# Designing a minibinder for an Activator of Hsp90 ATPase homologue 1/2-like protein

A loop tryptophan stands out at this site, beside a set of strands and a proline-rich loop. The target is an Activator of Hsp90 ATPase homologue 1/2-like C-terminal domain-containing protein, and the binder is a helical minibinder of 87 residues. All structures and binding effects here come from calculation rather than experiment.

Target sequence: MADPDEVRQEFDRFSLRSTLFAPASADRAYAVFTGSLADWWVREYTWSGPEALAELGMEPRAGGMLYEIGPYGFRGDWGRVLTWDPPRRLVFTWQLGPDRVPVPDPARASEVEVLFQPEGPELTRVDVEHRYFDRHGEAAEGYRKALTAGWHELLCRYLATVARGTD

Starting binder, the first working design: MRTFKSFLLDMIEVIREMREEGKSKEEIAEAVEEIYEDYMENIDTSTPEGRKTYDLIKKTFQFTRISILDGGKDPLENLEETAKKVP

Modelled complex:
Amino acid sequence: MADPDEVRQEFDRFSLRSTLFAPASADRAYAVFTGSLADWWVREYTWSGPEALAELGMEPRAGGMLYEIGPYGFRGDWGRVLTWDPPRRLVFTWQLGPDRVPVPDPARASEVEVLFQPEGPELTRVDVEHRYFDRHGEAAEGYRKALTAGWHELLCRYLATVARGTD
Amino acid sequence: MRTFKSFLLDMIEVIREMREEGKSKEEIAEAVEEIYEDYMENIDTSTPEGRKTYDLIKKTFQFTRISILDGGKDPLENLEETAKKVP
């Protein structure tokens, strides 16, 4: 039986896959990932910063934005949903480069694919693949290395958020 | 005087005027960047207030550029709503 508190990672130069087992149905794992971003995201990993961040979210549809709301209600859009296929698949662009510099051209943005595979009524395998880091340019490999640790921390918090709601 | 609010208002004016003139999103992004560069060269960062203003302008510019070029929330609407909340 998989350990629900463990996030396992594999990578190459320009891609990173993180695998975990959420103690929830695929419907709930998807809903927490997409609808409760503010609950599990590390507030320091935002452009607004931990004190000024008011909201962090994802619009639940293809073409919807991943966004944050910061000082004075300013909205910063940093990703776009490419595939919205609950409860099985989510794909979005990652439009922040190294040092959280925005990437306006989506052809120069990396992408994240999330797959939710039911393993039982309260167990779902979640695979998060962040790929195309080479689109970020010369700093791409270092950025992938930094996000390896970043995704590990984020997904441990995601898993804790999912587990908190099982009772 | 160069404040966070005046930066927002300058961007709003340029975006509105250039849209009325039928300028491209690339031309508008360039104009907004020129405003940004002028502000960054002229804000006194030796004080805490100046550093806060510098940081706010930088963050706002970076995301506004995405909105102008890639879409998402309309940059003009976003800036107008923000400016109403700045004292």
């Amino acid at each position: 039986m998989a350990d629900p508190d463990e996030v396992r990672q594999e990578f190459d130069r320009f891609s990173l896959r993180s695998t975990l087992f959420a103690p929830a149905s695929a419907d709930r794992a998807y809903a927490v990932f997409t609808g409760s971003l503010a609950d599990w995201w590390v507030r320091e990993y935002t452009w607004s910063g931990p004190e000024a961040l008011a909201e962090l979210g994802m619009e639940p549809r293809a073409g919807g934005m991943l966004y944050e709301i910061g000082p004075y209600g300013f909205r910063g859009d940093w990703g776009r949903v490419l595939t919205w296929d609950p409860p099985r698949r989510l794909v979005f662009t990652w439009q922040l480069g190294p040092d959280r510099v925005p990437v306006p051209d989506p052809a120069r943005a990396s992408e994240v694919e999330v797959l939710f595979q039911p393993e039982g009524p309260e167990l779902t395998r979640v695979d998060v693949e962040h790929r195309y880091f080479d689109r970020h340019g010369e700093a791409a490999e270092g950025y992938r290395k930094a996000l390896t640790a970043g995704w590990h921390e984020l997904l441990c918090r995601y898993l804790a958020t999912v587990a908190r709601g099982t009772d | 005087m160069r404040t966070f609010k005046s930066f927002l208002l300058d961007m709003i004016e340029v975006i509105r005027e250039m849209r009325e003139e039928g300028k491209s999103k690339e031309e508008i992004a360039e104009a907004v960047e020129e405003i940004y560069e002028d502000y960054m060269e002229n804000i006194d960062t030796s004080t805490p207030e100046g550093r806060k203003t510098y940081d706010l302008i930088k963050k706002t510019f970076q995301f506004t550029r995405i909105s102008i070029l890639d879409g998402g929330k309309d940059p003009l609407e976003n800036l107008e709503e923000t400016a109403k909340k700045v004292p």

1. Binder K52, in helix 3, makes no lasting contact with the target, so what does K52→R do? Predicted binding is about the same, and the swap is set aside. Arginine finds no steady partner either, which probably explains the tie.

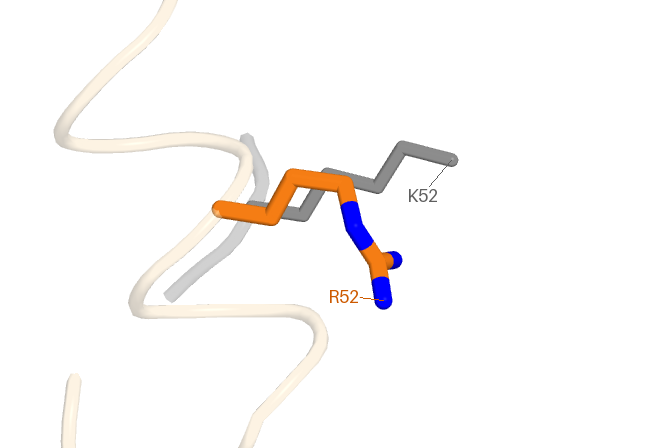
K52→R has no target residue near enough to draw; close-ups show old side chains in gray, new ones in orange and target residues in blue. Only one of the repeated predictions is pictured each time, with dashes for its possible hydrogen bonds; some don't hold up in repeat predictions, and the text doesn't count them.

2. Binder K59, in helix 3, rests against the target's W47 and hydrogen-bonds to its backbone. How does K59→R fare? It is expected to bind about as well, and lysine stays. Arginine loses the hydrogen bond but still lies against W47, suggesting that this bond is dispensable.

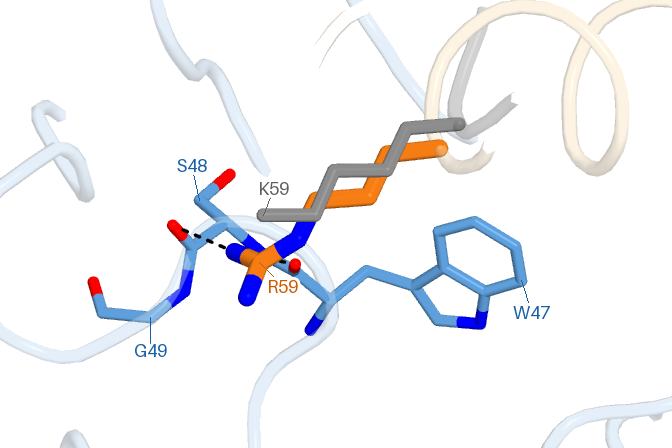
K59→R, with target W47, S48 and G49.

3. Binder K73, in a loop, touches target R75 and makes a backbone hydrogen bond to target D77. Binder N78, in helix 4, touches target F74 and R75 and hydrogen-bonds to the R75 backbone. What follows from K73→R with N78→V? The design is a poorer predicted binder and is dropped. R73 keeps the old contacts but brings its positive charge close to R75, while valine cannot make the asparagine's hydrogen bond. Either could be responsible.

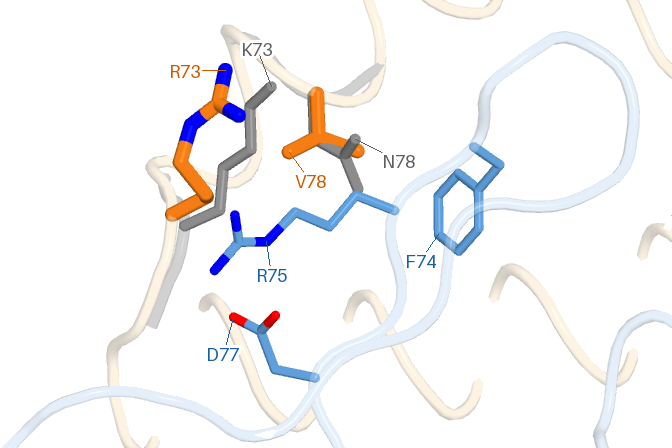
N78→V and K73→R, with target F74, R75 and D77.

4. Binder F63, in helix 3, nestles among target W47, F74, G76 and D77, and binder N78 holds the backbone of target R75. What happens with F63→Q and N78→Y together? This design is expected to be a far weaker binder and is discarded. It cannot be placed reliably on the target, so its contacts are unknown. Losing a ring among aromatic neighbours is a plausible cause, as is crowding by the tyrosine.

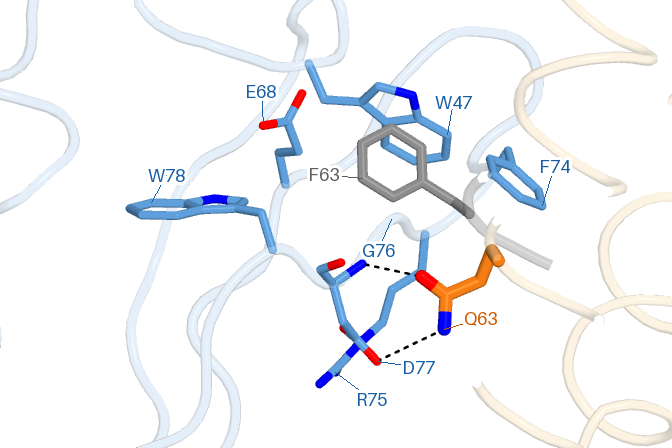
F63→Q, with target residues including W47, F74, G76 and D77.

5. Binder D70, in helix 3, makes a backbone hydrogen bond to target R80, hydrogen-bonds to Q95 and touches P106. Binder K73 lies along target R75. Where do D70→G and K73→I lead? They give a better predicted binder, which becomes the working design. Glycine keeps only the bond to R80, while isoleucine keeps both the R75 contact and the backbone bond to D77. Removing a positive charge beside R75 may help, but the two swaps cannot be credited separately.

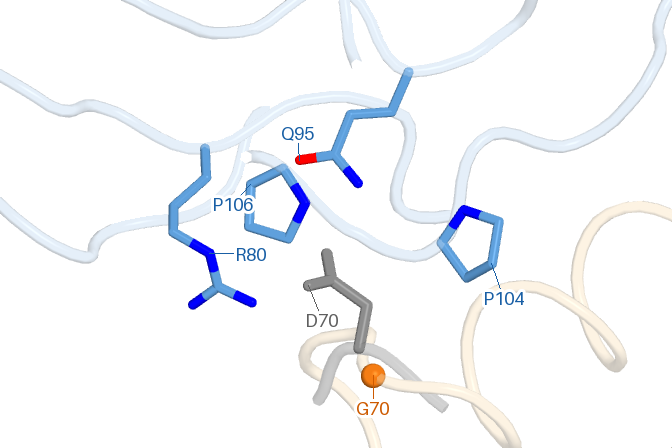
D70→G, with target R80, Q95, P104 and P106.

6. Binder G72, in the loop, only grazes target M65, D77 and R80. What is the effect of G72→V? A weaker binder is expected, so glycine remains. Valine settles against M65, but binder I73 loses its backbone bond to D77. The loop may need a shape that glycine adopts more easily than a branched residue.

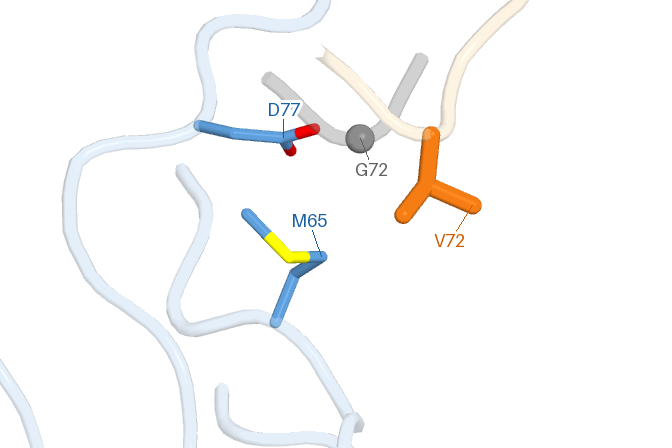
G72→V, with target M65 and D77.

7. Binder L69, in helix 3, leans on target P104. What does L69→V change? Predicted binding hardly moves, and leucine is retained. Valine still reaches P104, so a shorter nonpolar side chain seems sufficient.

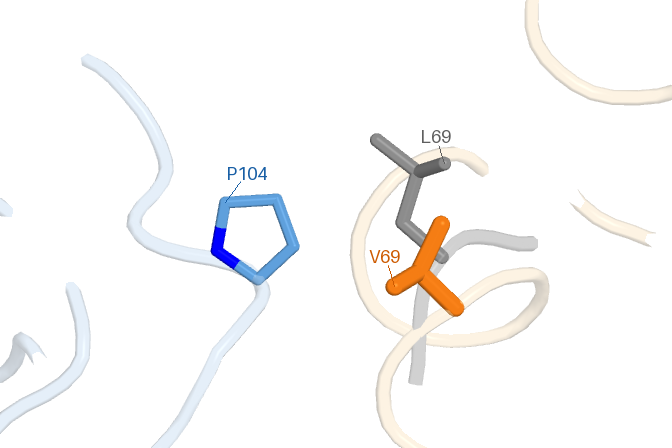
L69→V, with target P104.

8. In the working design, binder I66 in helix 3 touches only target P102. How does I66→F compare? It is expected to be a stronger binder, and the swap is carried forward. The ring reaches target M65, D77, Q95, P102, V103 and P104, and binder Q62 gains contact with target V101. Phenylalanine probably fills space between the strands and the proline-rich loop that isoleucine leaves open, and aromatic rings sit well against prolines.

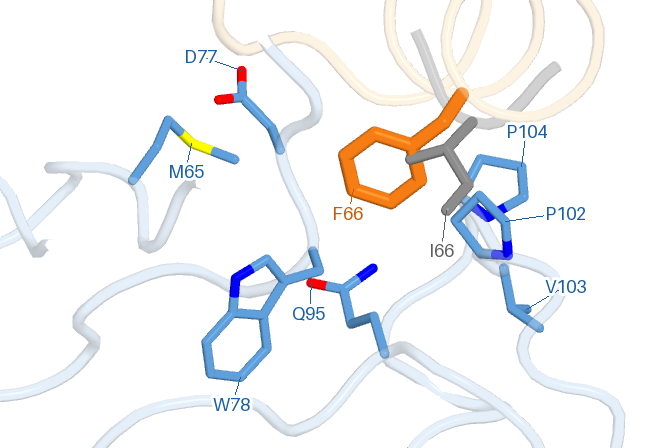
I66→F, with target residues including M65, D77, Q95 and P102 to P104.

9. Binder N78 touches target F74 and R75 and bonds to the R75 backbone. What comes of N78→D? The result is a poorer predicted binder, and asparagine stays. Aspartate keeps the same contacts, including the hydrogen bond. Elsewhere, binder G71 gains a backbone bond to target R80 and binder L79 meets target F74, while binder F66 loses target M65. These shifts do not clearly explain the decline, though a charge may be costly to bury here.

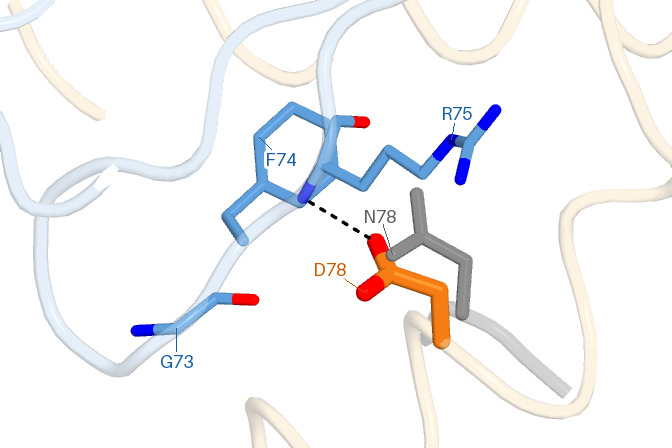
N78→D, with target G73, F74 and R75.

10. Binder G70 meets the target only through its backbone bond to R80. What does G70→E bring? Expected binding is essentially level, and the working design keeps glycine. Glutamate preserves that bond and adds a salt bridge with R80, a hydrogen bond to Q95 and contact with P104. The cost of pulling water away from charged groups may cancel these gains.

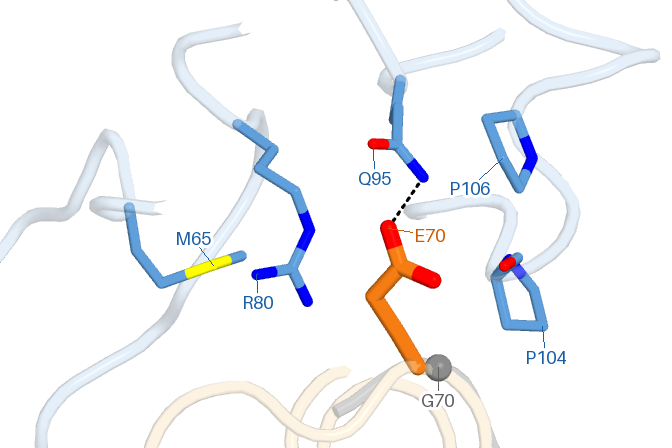
G70→E, with target residues including R80, Q95 and P104.

11. Binder N78 sits against target F74 and R75, and binder V86, near the chain's end, touches target Y72. How do N78→M and V86→M do together? They make a much poorer predicted binder and are not kept. Both methionines touch the same neighbours, but the hydrogen bond to the R75 backbone is gone. Binder L56 gains target Y72 and binder G71 bonds to target R80, while binder Q62 and F66 lose target P102 and M65, respectively. The missing bond and the shifted fit may both matter, and neither swap can be blamed alone.

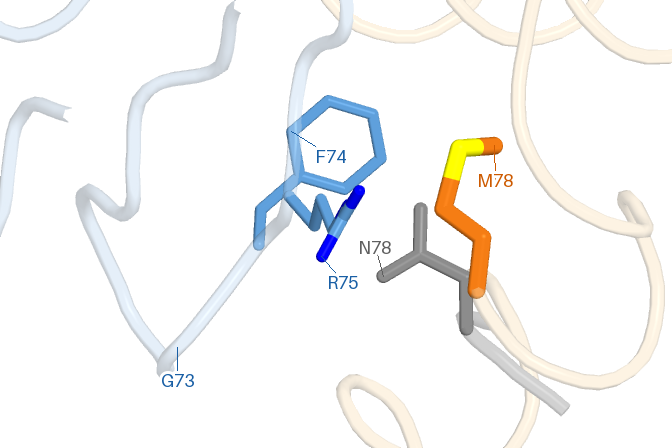
N78→M, with target G73, F74 and R75.

12. Binder F66 spans from target M65, D77 and Q95 to the stretch from P102 to P104. What happens with F66→L? This design is expected to be a weaker binder, so phenylalanine stays. Leucine reaches only P102 and P104, and binder Q62 loses target V101. Like isoleucine, it seems too small for the space.

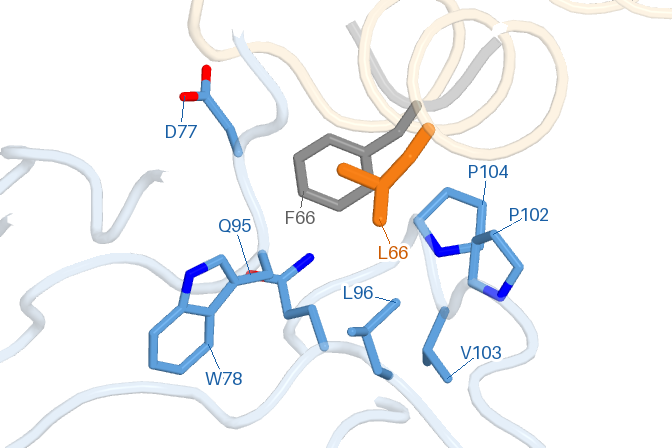
F66→L, with target residues including D77, Q95, P102 and P104.

13. Binder F66 lies between target M65 and the proline-rich loop, while binder I73 rests on target R75. What results from F66→Y with I73→K? The pair yields a poorer predicted binder and is left behind. Tyrosine keeps the ring's contacts except M65. Lysine gains M65 and a salt bridge with target E59, but sits near the positive target R61 and R75. Binder Q62 loses target V101, and binder G70 loses its bond to target R80. Charge repulsion, the added hydroxyl or both could be at fault.

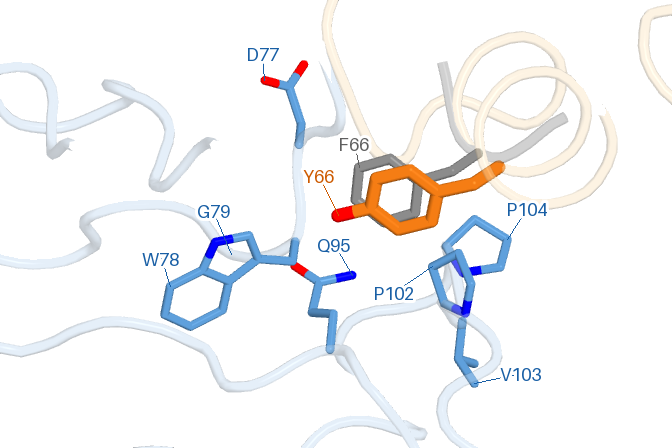
F66→Y, with target residues including D77, Q95 and P102 to P104.

14. Binder V86, in the closing loop, touches target Y72. What does V86→T do? The design is a comparable predicted binder, and valine is retained. Threonine only brushes Y72, so this particular contact appears to contribute little.

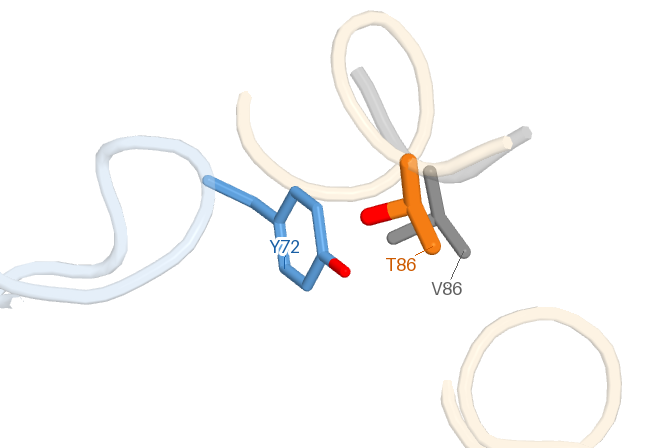
V86→T, with target Y72.

15. Binder T60, in helix 3, sits against target F74. How does T60→L turn out? No clear change in binding is expected, and threonine remains. Leucine also meets F74, while binder P87 loses target Y72. The extra bulk finds no new partner, which may be why it adds nothing.

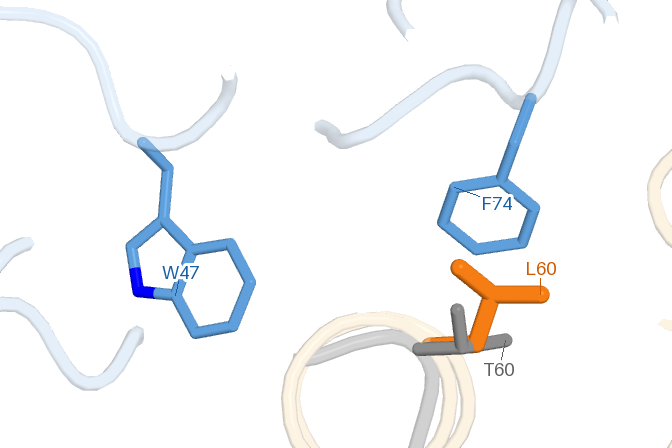
T60→L, with target W47 and F74.

16. Binder F63 now touches target W47, F74, G76, D77, L96 and P102. What about F63→Y? It is expected to be a similar binder, and phenylalanine stays. Tyrosine keeps all these neighbours except L96, suggesting that the ring does the work and the hydroxyl is tolerated.

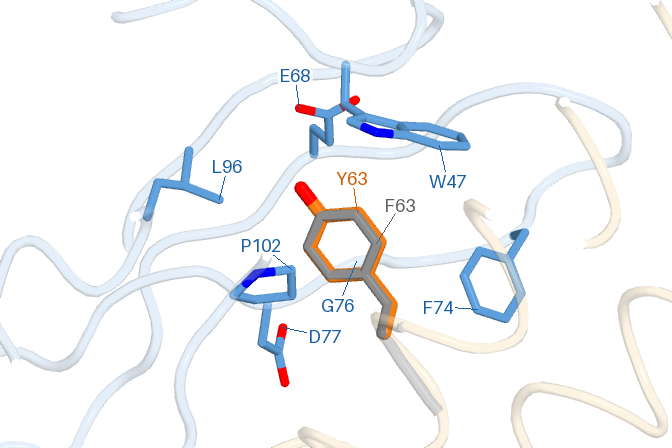
F63→Y, with target residues including W47, F74, L96 and P102.

The best design overall comes from design 8 and carries I66→F, D70→G and K73→I. It is expected to be a far stronger binder than the starting design, and its interface is modelled with confidence.

Final binder: MRTFKSFLLDMIEVIREMREEGKSKEEIAEAVEEIYEDYMENIDTSTPEGRKTYDLIKKTFQFTRFSILGGGIDPLENLEETAKKVP

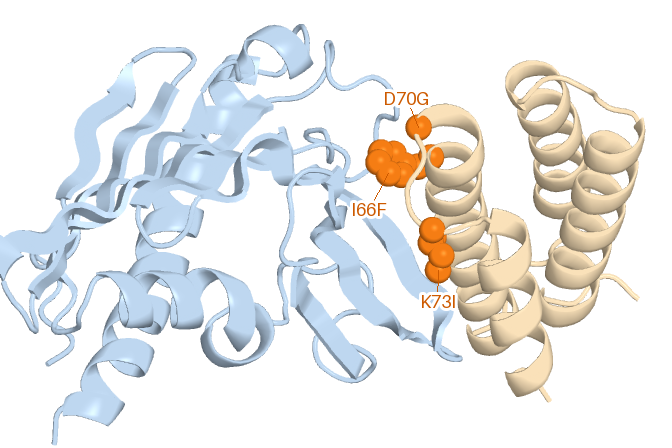
The final complex, with the target in pale blue, the binder in pale orange and side chains that differ from the start as orange spheres.

So what does this target want? The predictions favor two aromatic side chains on binder helix 3. Position 63 lies among target W47, F74 and G76 and accepts phenylalanine or tyrosine. Position 66, between the strands and target P102 to P104, does best with phenylalanine and less well with isoleucine or leucine.

They also favor glycine at binder 72, uncharged isoleucine at 73 and asparagine at 78, a stretch that hydrogen-bonds to target D77 and R75. The evidence for isoleucine comes only from paired swaps. Binder 70 takes glycine or glutamate, both bonding through the backbone to target R80. Binder positions 52, 59, 60, 69 and 86 tolerate the modest single swaps tried, without predicted gain.

The predictions argue against shrinking binder 66, putting valine at 72 or replacing N78, since every design that changes this asparagine is a poorer predicted binder. More tentatively, they disfavor losing the ring at 63 or placing a positive charge at 73, beside the target's R75.